# Substitutions in a minibinder against a ubiquinone biosynthesis protein

The target is a ubiquinone biosynthesis protein from unclassified Synechococcales.

Target sequence: MTTLKRYLKSFTDYLYKGEVGDVGYFETTLYGLGLRPEVATQLKTVSPYVMPDLDQLKQLPQGTLGYEYAQYMDRYGLQVAKISDDLLEEAKQQPFALRYILIHDLFHTLLGFDTSYAGELGVQGFITGQNYSRALHLTGPLVQLITMLIRPLQARAISRNFRQGKALGQQAHCVLTFPFEQNWARPIQAIRKELNLPQVSHSLSSQPAVPSLKTVGWKGEASA

Starting binder sequence: SKKEEKKEILKEMLKIFKEKLKQYKEEKKSSGADKEKINRKIDDLIFMVLYVLLYFIVDFFLD

In silico complex, binder last:
Amino acid sequence: MTTLKRYLKSFTDYLYKGEVGDVGYFETTLYGLGLRPEVATQLKTVSPYVMPDLDQLKQLPQGTLGYEYAQYMDRYGLQVAKISDDLLEEAKQQPFALRYILIHDLFHTLLGFDTSYAGELGVQGFITGQNYSRALHLTGPLVQLITMLIRPLQARAISRNFRQGKALGQQAHCVLTFPFEQNWARPIQAIRKELNLPQVSHSLSSQPAVPSLKTVGWKGEASA
Amino acid sequence: SKKEEKKEILKEMLKIFKEKLKQYKEEKKSSGADKEKINRKIDDLIFMVLYVLLYFIVDFFLD
């Protein structure tokens, strides 16, 4: 069965049951089409499965990667994406999609983009600039255009953040394959410097929350 | 055939879109509705349609 039919089924499960992780996984498989061989090789050096305990990360000192990541997740009511058990074994054979969906919010934390559509498109621009796959050169601009059409009043901010993110992605070392799992206690400033990323001077917790695919019924939804 | 499979996928997508869009628009009229949460769900429907179209575009150009 084609990926699209499975996507539609997972999206139906999201709409009727609130199960959000599998939809995100299928969406990110698109971004990995035409994955570059050198990126595929580098992905073998890290685990695709990144599931830290956010409560434990919050106990780390302020300014560490783990603390700042957990604070970002807490501010926006996010949880690490959960892939259903019946999909997980297949997802482990798709290391780009599984790793990216699980570490997506670390991109937000490192780069300082919030959860607004403009913030999400900053991250989209960044992964386009990082050049992980052939598909990203098509999907990045198209997702930008589509999002501008859905939210025309935000179009200028979306376009600006996409360009800024892309420039950062072209300059930075590979964030996708950075071993976050062994670096939670390191100062985030040191990690940004190692990755050739600018320092971020603002606290994500001080920015107003805005609607995004990740904050309401998408990846952090908890059935009450 | 591949053409018929694509048509079936598009039909299923449109069915889901129409049913849920109608449902969400009605829910939005309810007293006490969280309109912003519903607007996000409507956006998700639009992104579903666009993901399917984007998949076909990318698949065409990467082959």

All structures and binding outcomes here are computed predictions, not measurements.

## 1. p.Phe47Leu

With p.Phe47Leu, the binder is predicted to bind about as tightly as the starting design, which remains the template. On binder helix 2, Phe47 rests against target Tyr117, Ile150 and Leu213, whereas leucine only grazes Ile150. The contacts do not explain why this loss is tolerated.

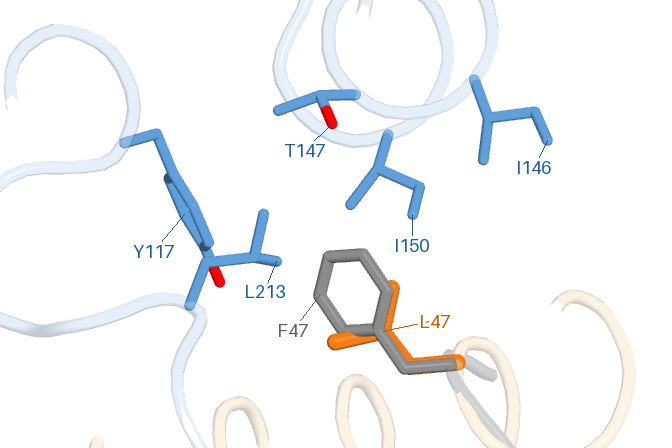
The p.Phe47Leu site, with the old side chain gray, the new one orange and target residues, including Tyr117, Ile150 and Leu213, blue. Here and below, any dashes link polar atoms that lie close in one sampled model; the text follows the consensus of the predictions, so the two can differ.

## 2. p.Glu8Tyr

As a result of p.Glu8Tyr, predicted affinity roughly holds. Neither side chain at this helix 1 position keeps a steady contact with the target, which probably explains why trading a charge for a ring matters little. The template stays.

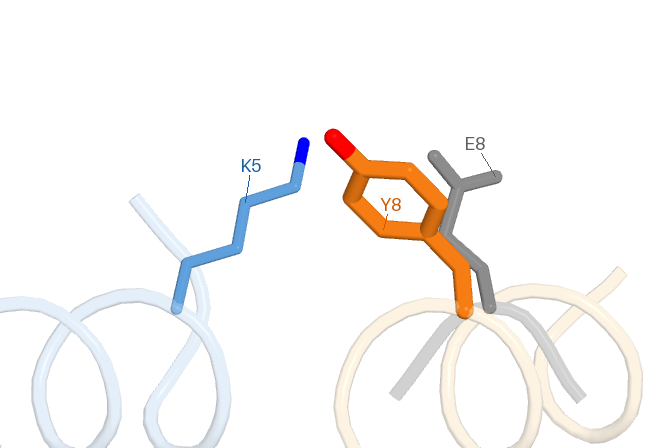
The p.Glu8Tyr site with target Lys5.

## 3. p.Met13Leu, p.Tyr24Arg and p.Ile57Val

Predicted binding after p.Met13Leu, p.Tyr24Arg and p.Ile57Val is far weaker. In the template, Met13 on helix 1 lies against target Leu8, while binder Tyr24 and Ile57 only brush target Leu15 and Leu142, respectively. The variant cannot be placed reliably on the target, so there are no new contacts to explain the decline. All three substitutions are dropped.

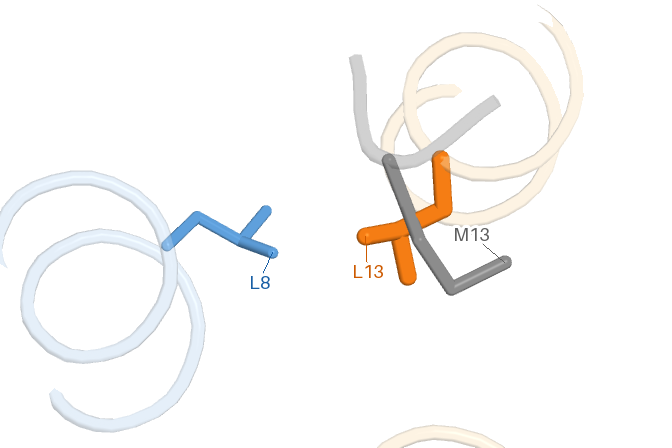
The p.Met13Leu site with target Leu8.

## 4. p.Leu45Phe

If the binder undergoes p.Leu45Phe, the complex is expected to form far less readily. Leu45 on helix 2 touches target Leu15. Phenylalanine keeps that contact and adds target Phe11, but binder Glu12 loses target Leu8. The rigid ring may fit poorly, though the contacts hardly account for so large a decline. Leu45 stays.

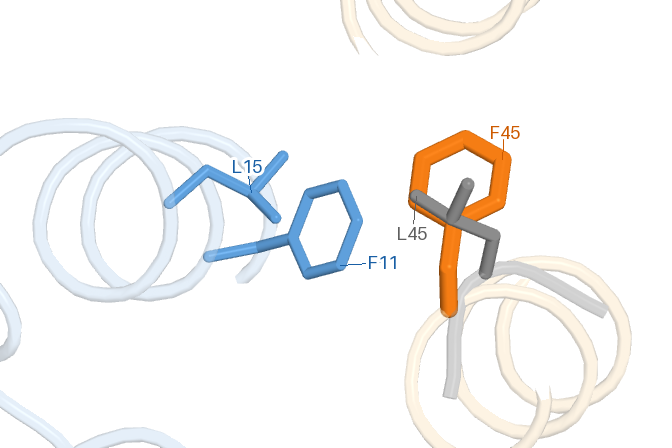
The p.Leu45Phe site with target Phe11 and Leu15.

## 5. p.Arg40Asn, p.Tyr51Arg and p.Leu54Trp

Introduce p.Arg40Asn, p.Tyr51Arg and p.Leu54Trp, all on helix 2, and the prediction is a probable decline in binding. Position 40 trades a hydrogen bond with target Tyr117 for one with Arg151. Binder Arg51 forms a salt bridge with target Glu27 but gives up tyrosine's contacts with target Leu4, Phe26 and Leu30. Binder Trp54 keeps target Leu142 and adds Leu30 and Leu138. Lost aromatic packing at position 51 may outweigh the gains, but its effect is not isolated. The template stays.

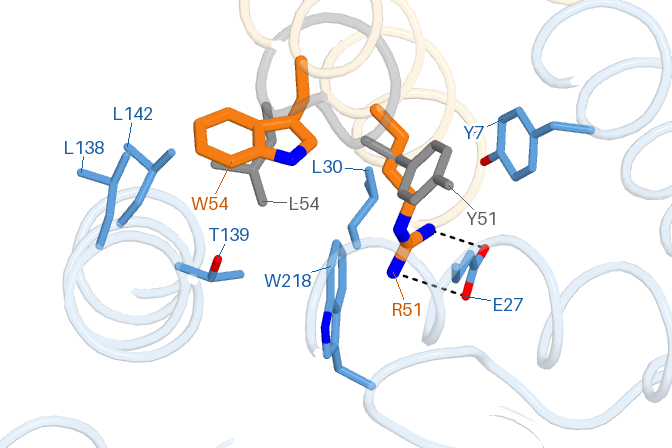
The p.Tyr51Arg and p.Leu54Trp sites with target Tyr7, Glu27, Leu30, Leu138 and Leu142.

## 6. p.Glu12Val, p.Asn39Trp and p.Leu45Val

With p.Glu12Val, p.Asn39Trp and p.Leu45Val, the binder is predicted to bind less tightly. Binder Val12 still meets target Leu8, and binder Trp39 finds no steady partner. The shorter Val45 only skims target Phe11 and Leu15, while neighbouring binder Ile46 loses target Ile150. Valine may underfill the site, although the other substitutions could contribute. None is kept.

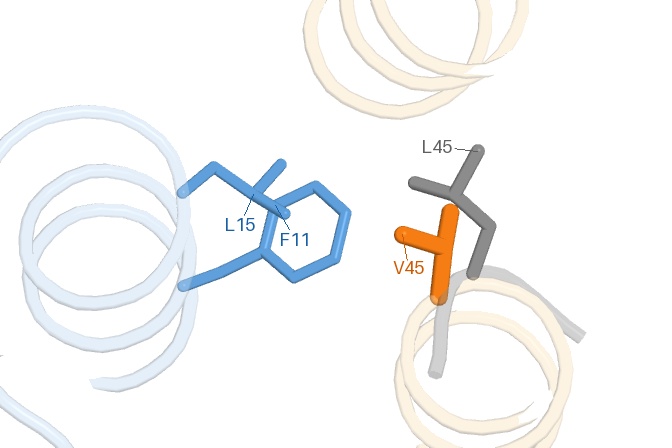
The p.Leu45Val site with target Phe11 and Leu15.

## 7. p.Leu45Tyr

As a result of p.Leu45Tyr, predicted affinity decreases. Tyrosine retains target Leu15 and reaches Tyr14, and binder Met13 gains target Phe11. As with phenylalanine, extra contacts bring no benefit, suggesting that shape matters more here than reach. The template keeps leucine.

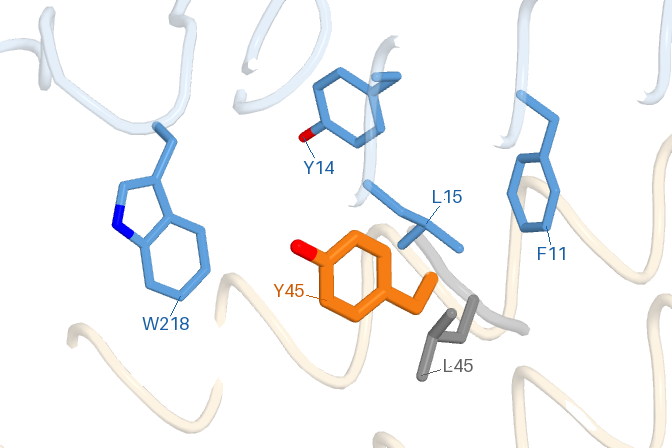
The p.Leu45Tyr site with target Phe11, Tyr14, Leu15 and Trp218.

## 8. p.Leu45Trp

Modelled binding after p.Leu45Trp is weaker. Tryptophan loses leucine's contact with target Leu15 and finds no lasting replacement. Farther along helix 2, binder Val58 and Phe61 lose target Ala135 and Leu138. This position seems to suit a medium aliphatic side chain better than a ring, and Leu45 stays.

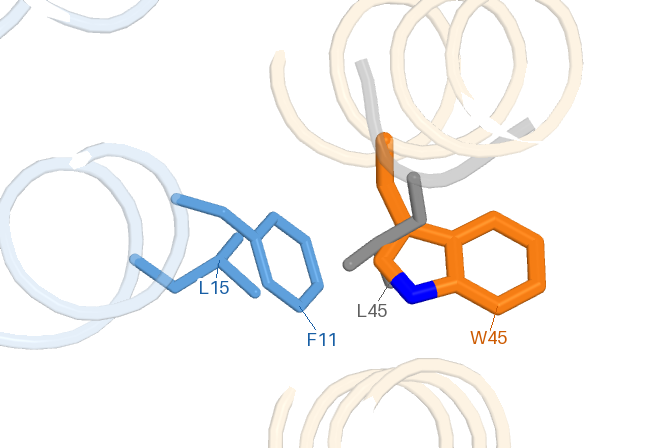
The p.Leu45Trp site with target Phe11 and Leu15.

## 9. p.Leu50Phe

If the binder undergoes p.Leu50Phe, the complex is expected to form more readily. Leu50 on helix 2 meets target Ile146, while phenylalanine spans both Leu142 and Ile146, plausibly covering this hydrophobic surface better. Binder Glu5 also gains a salt bridge with target Lys5, and binder Tyr51 moves its hydrogen bond from the backbone of target Phe26 to Tyr31. This variant becomes the template.

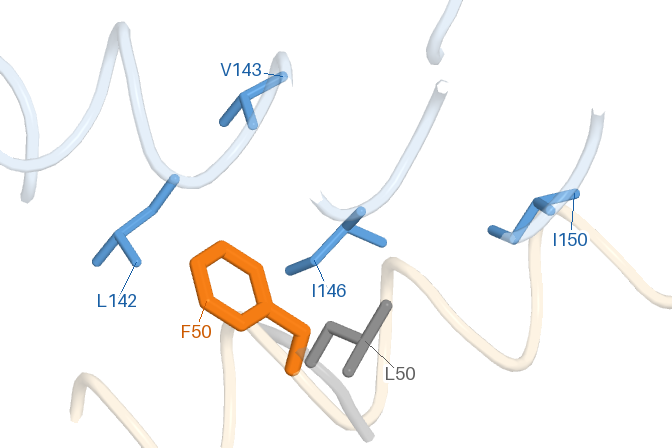
The p.Leu50Phe site with target Leu142, Val143, Ile146 and Ile150.

## 10. p.Met48His

Introduce p.Met48His and the result is an improvement in predicted binding. In the template, Met48 on helix 2 lies against target Phe11, Tyr14 and Leu15. Histidine keeps Tyr14 and forms a hydrogen bond with target Glu27. Giving that carboxylate a donor, which methionine's side chain cannot do, likely outweighs the lost nonpolar packing. His48 joins Phe50 in the template.

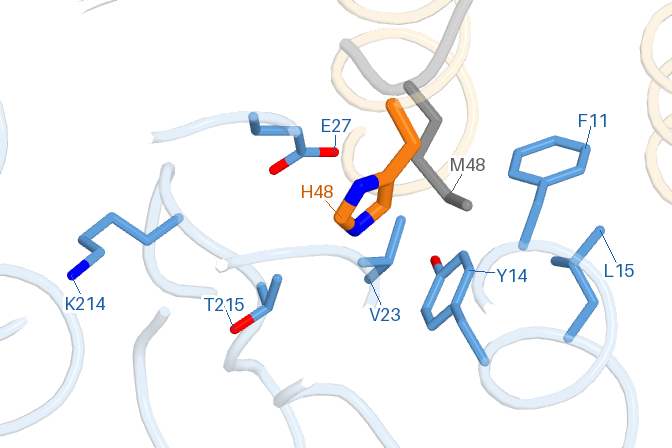
The p.Met48His site with target Phe11, Tyr14, Leu15 and Glu27.

## 11. p.Phe50Arg

With p.Phe50Arg, the binder is predicted to bind far less tightly. Arginine still touches target Ile146, but placing a charge against this nonpolar patch is probably costly. Binder Glu36 also loses its salt bridge with target Arg151, and binder Asp43 its hydrogen bond with target Tyr117. Phe50 stays.

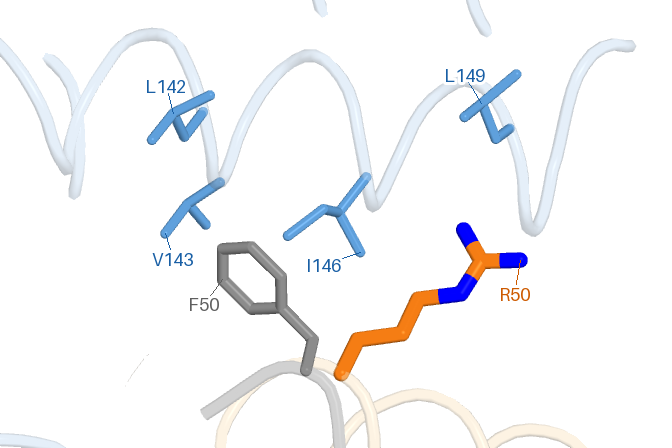
The p.Phe50Arg site with target Leu142, Val143, Ile146 and Leu149.

## 12. p.Ile9Val, p.Val52Phe and p.Tyr55Lys

As a result of p.Ile9Val, p.Val52Phe and p.Tyr55Lys, computed affinity is about unchanged. On helix 1, Val9 preserves the contacts with target Leu4, Lys5 and Leu8. On helix 2, Phe52 keeps target Tyr7 and exchanges Phe11 for Leu8, while binder Lys55 retains target Tyr7 and Leu30 but loses Leu4 and Phe26. The substitutions may each be neutral or may offset one another. None is carried forward.

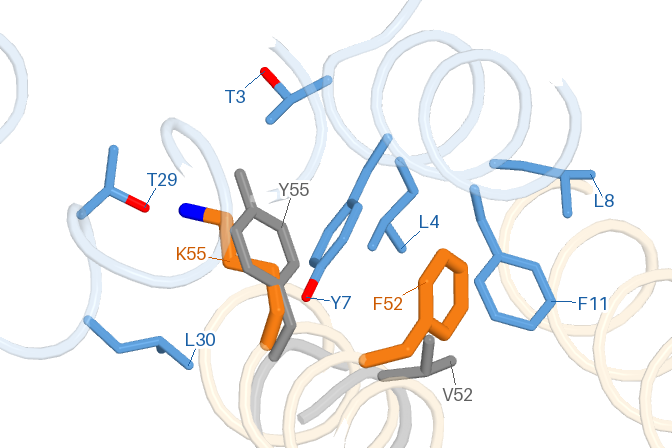
The p.Tyr55Lys and p.Val52Phe sites with target Leu4, Tyr7, Leu8, Phe11 and Leu30.

## 13. p.Lys20Trp, p.His48Met and p.Phe50Trp

Predicted binding after p.Lys20Trp, p.His48Met and p.Phe50Trp is weaker. The binder shifts on the target. Its Trp20 keeps target Leu15 but loses Tyr16, and its Trp50 reaches target Leu142 as well as Ile146. Restoring binder Met48 replaces the hydrogen bond to target Glu27 with nonpolar packing. That reversal of variant 10 is a plausible cause, though either tryptophan could contribute. The template stays.

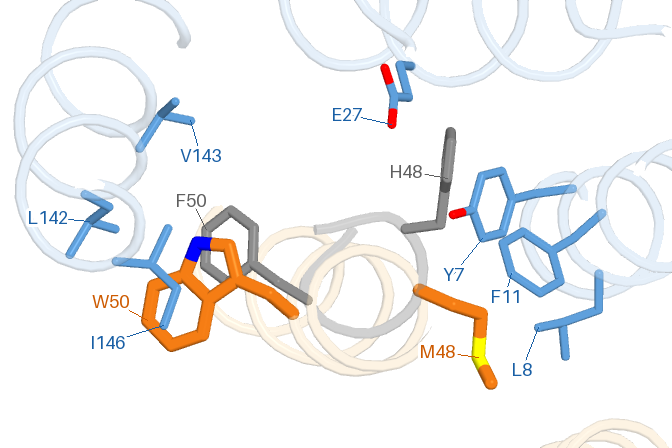
The p.His48Met and p.Phe50Trp sites with target Phe11, Glu27, Leu142 and Ile146.

## 14. p.Ile16Leu, p.Asp43Glu and p.Val52Ile

If the binder undergoes p.Ile16Leu, p.Asp43Glu and p.Val52Ile, the complex is expected to form more readily. On helix 1, Leu16 keeps target Tyr16 and trades Phe11 for Leu15. On helix 2, Glu43 preserves the hydrogen bond to target Tyr117 and the salt bridge with Arg151, and binder Ile52 stays against target Tyr7 and Phe11. Binder His48 also gains target Val23. These conservative changes may refine the fit, but none can be credited alone. All three enter the template.

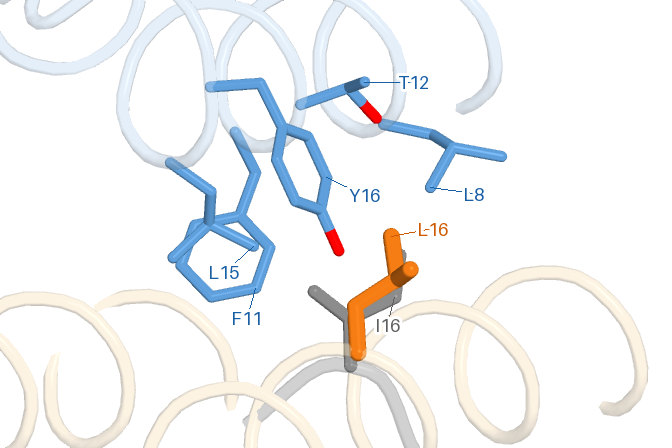
The p.Ile16Leu site with target Phe11, Leu15 and Tyr16.

## 15. p.Glu19Lys

Introduce p.Glu19Lys and there is essentially no shift in predicted binding. Either side chain at this helix 1 position only grazes target Tyr16, so the charge reversal probably lies too near the edge of the interface to matter. Glu19 stays.

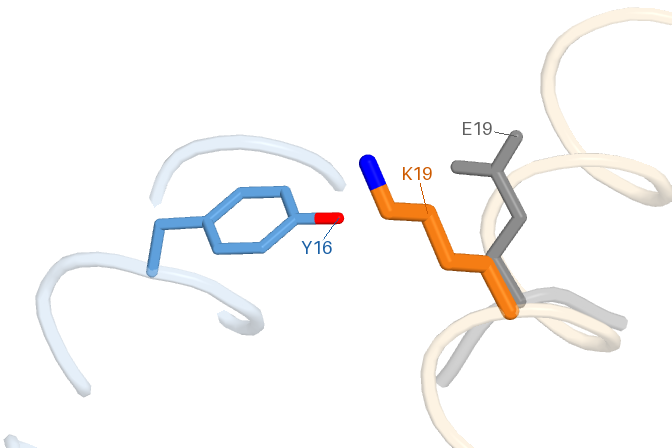
The p.Glu19Lys site with target Tyr16.

## 16. p.Glu12Ser

With p.Glu12Ser, the binder is predicted to bind about as tightly. Serine on helix 1 touches target Leu8 as glutamate does, suggesting that this contact needs neither a charge nor a long side chain. The template is unchanged.

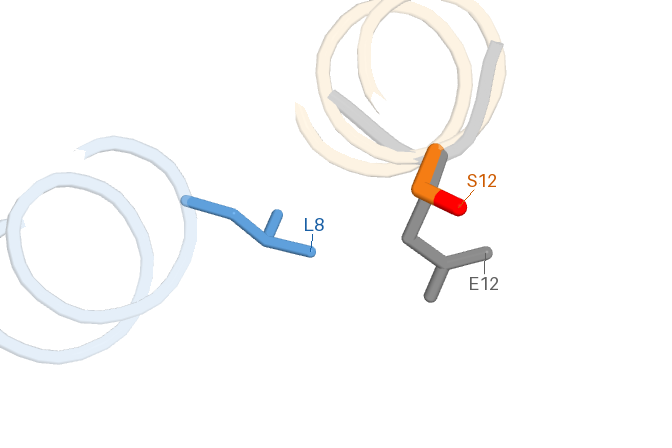
The p.Glu12Ser site with target Leu8.

## The final design

Variant 14 is the best design, with far stronger predicted binding than the start. It carries p.Ile16Leu, p.Asp43Glu, p.Met48His, p.Leu50Phe and p.Val52Ile.

Final binder sequence: SKKEEKKEILKEMLKLFKEKLKQYKEEKKSSGADKEKINRKIEDLIFHVFYILLYFIVDFFLD

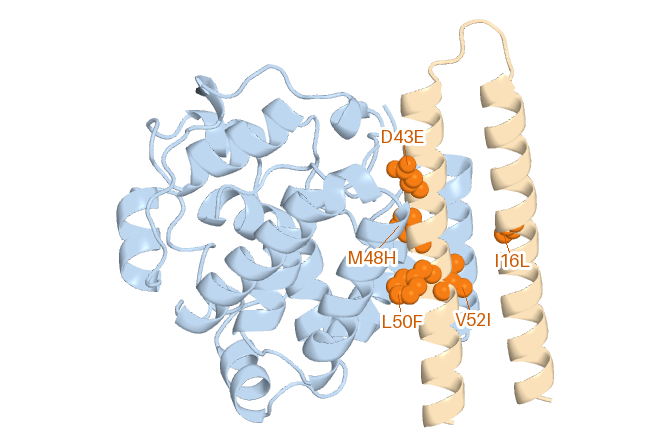
The whole final complex, with the target pale blue, the binder pale orange and the side chains that differ from the start as orange spheres.

## What this target wants from a binder

The predictions favor a mostly hydrophobic face with a few well-placed polar groups, carried chiefly by helix 2. The clearest preferences are phenylalanine at binder position 50, against target Ile146; histidine at 48, hydrogen-bonded to target Glu27; and leucine at 45, beside target Phe11 and Tyr14.

Around these, the best model places an acidic residue at 43 against target Tyr117 and Arg151, tyrosine at 51 against target Glu27 and Tyr31, and isoleucine at 52 against target Tyr7 and Phe11. On helix 1, nonpolar residues at 9, 13 and 16 cover the target helix from Leu4 to Tyr16. These positions change only in combination, so their individual needs are less certain.

Binder positions 8, 12, 19 and 47 tolerate the single substitutions tried. The predictions disfavor aromatic rings at 45, arginine at 50 and a return to methionine at 48. More tentatively, they also argue against valine at 45 and arginine at 51.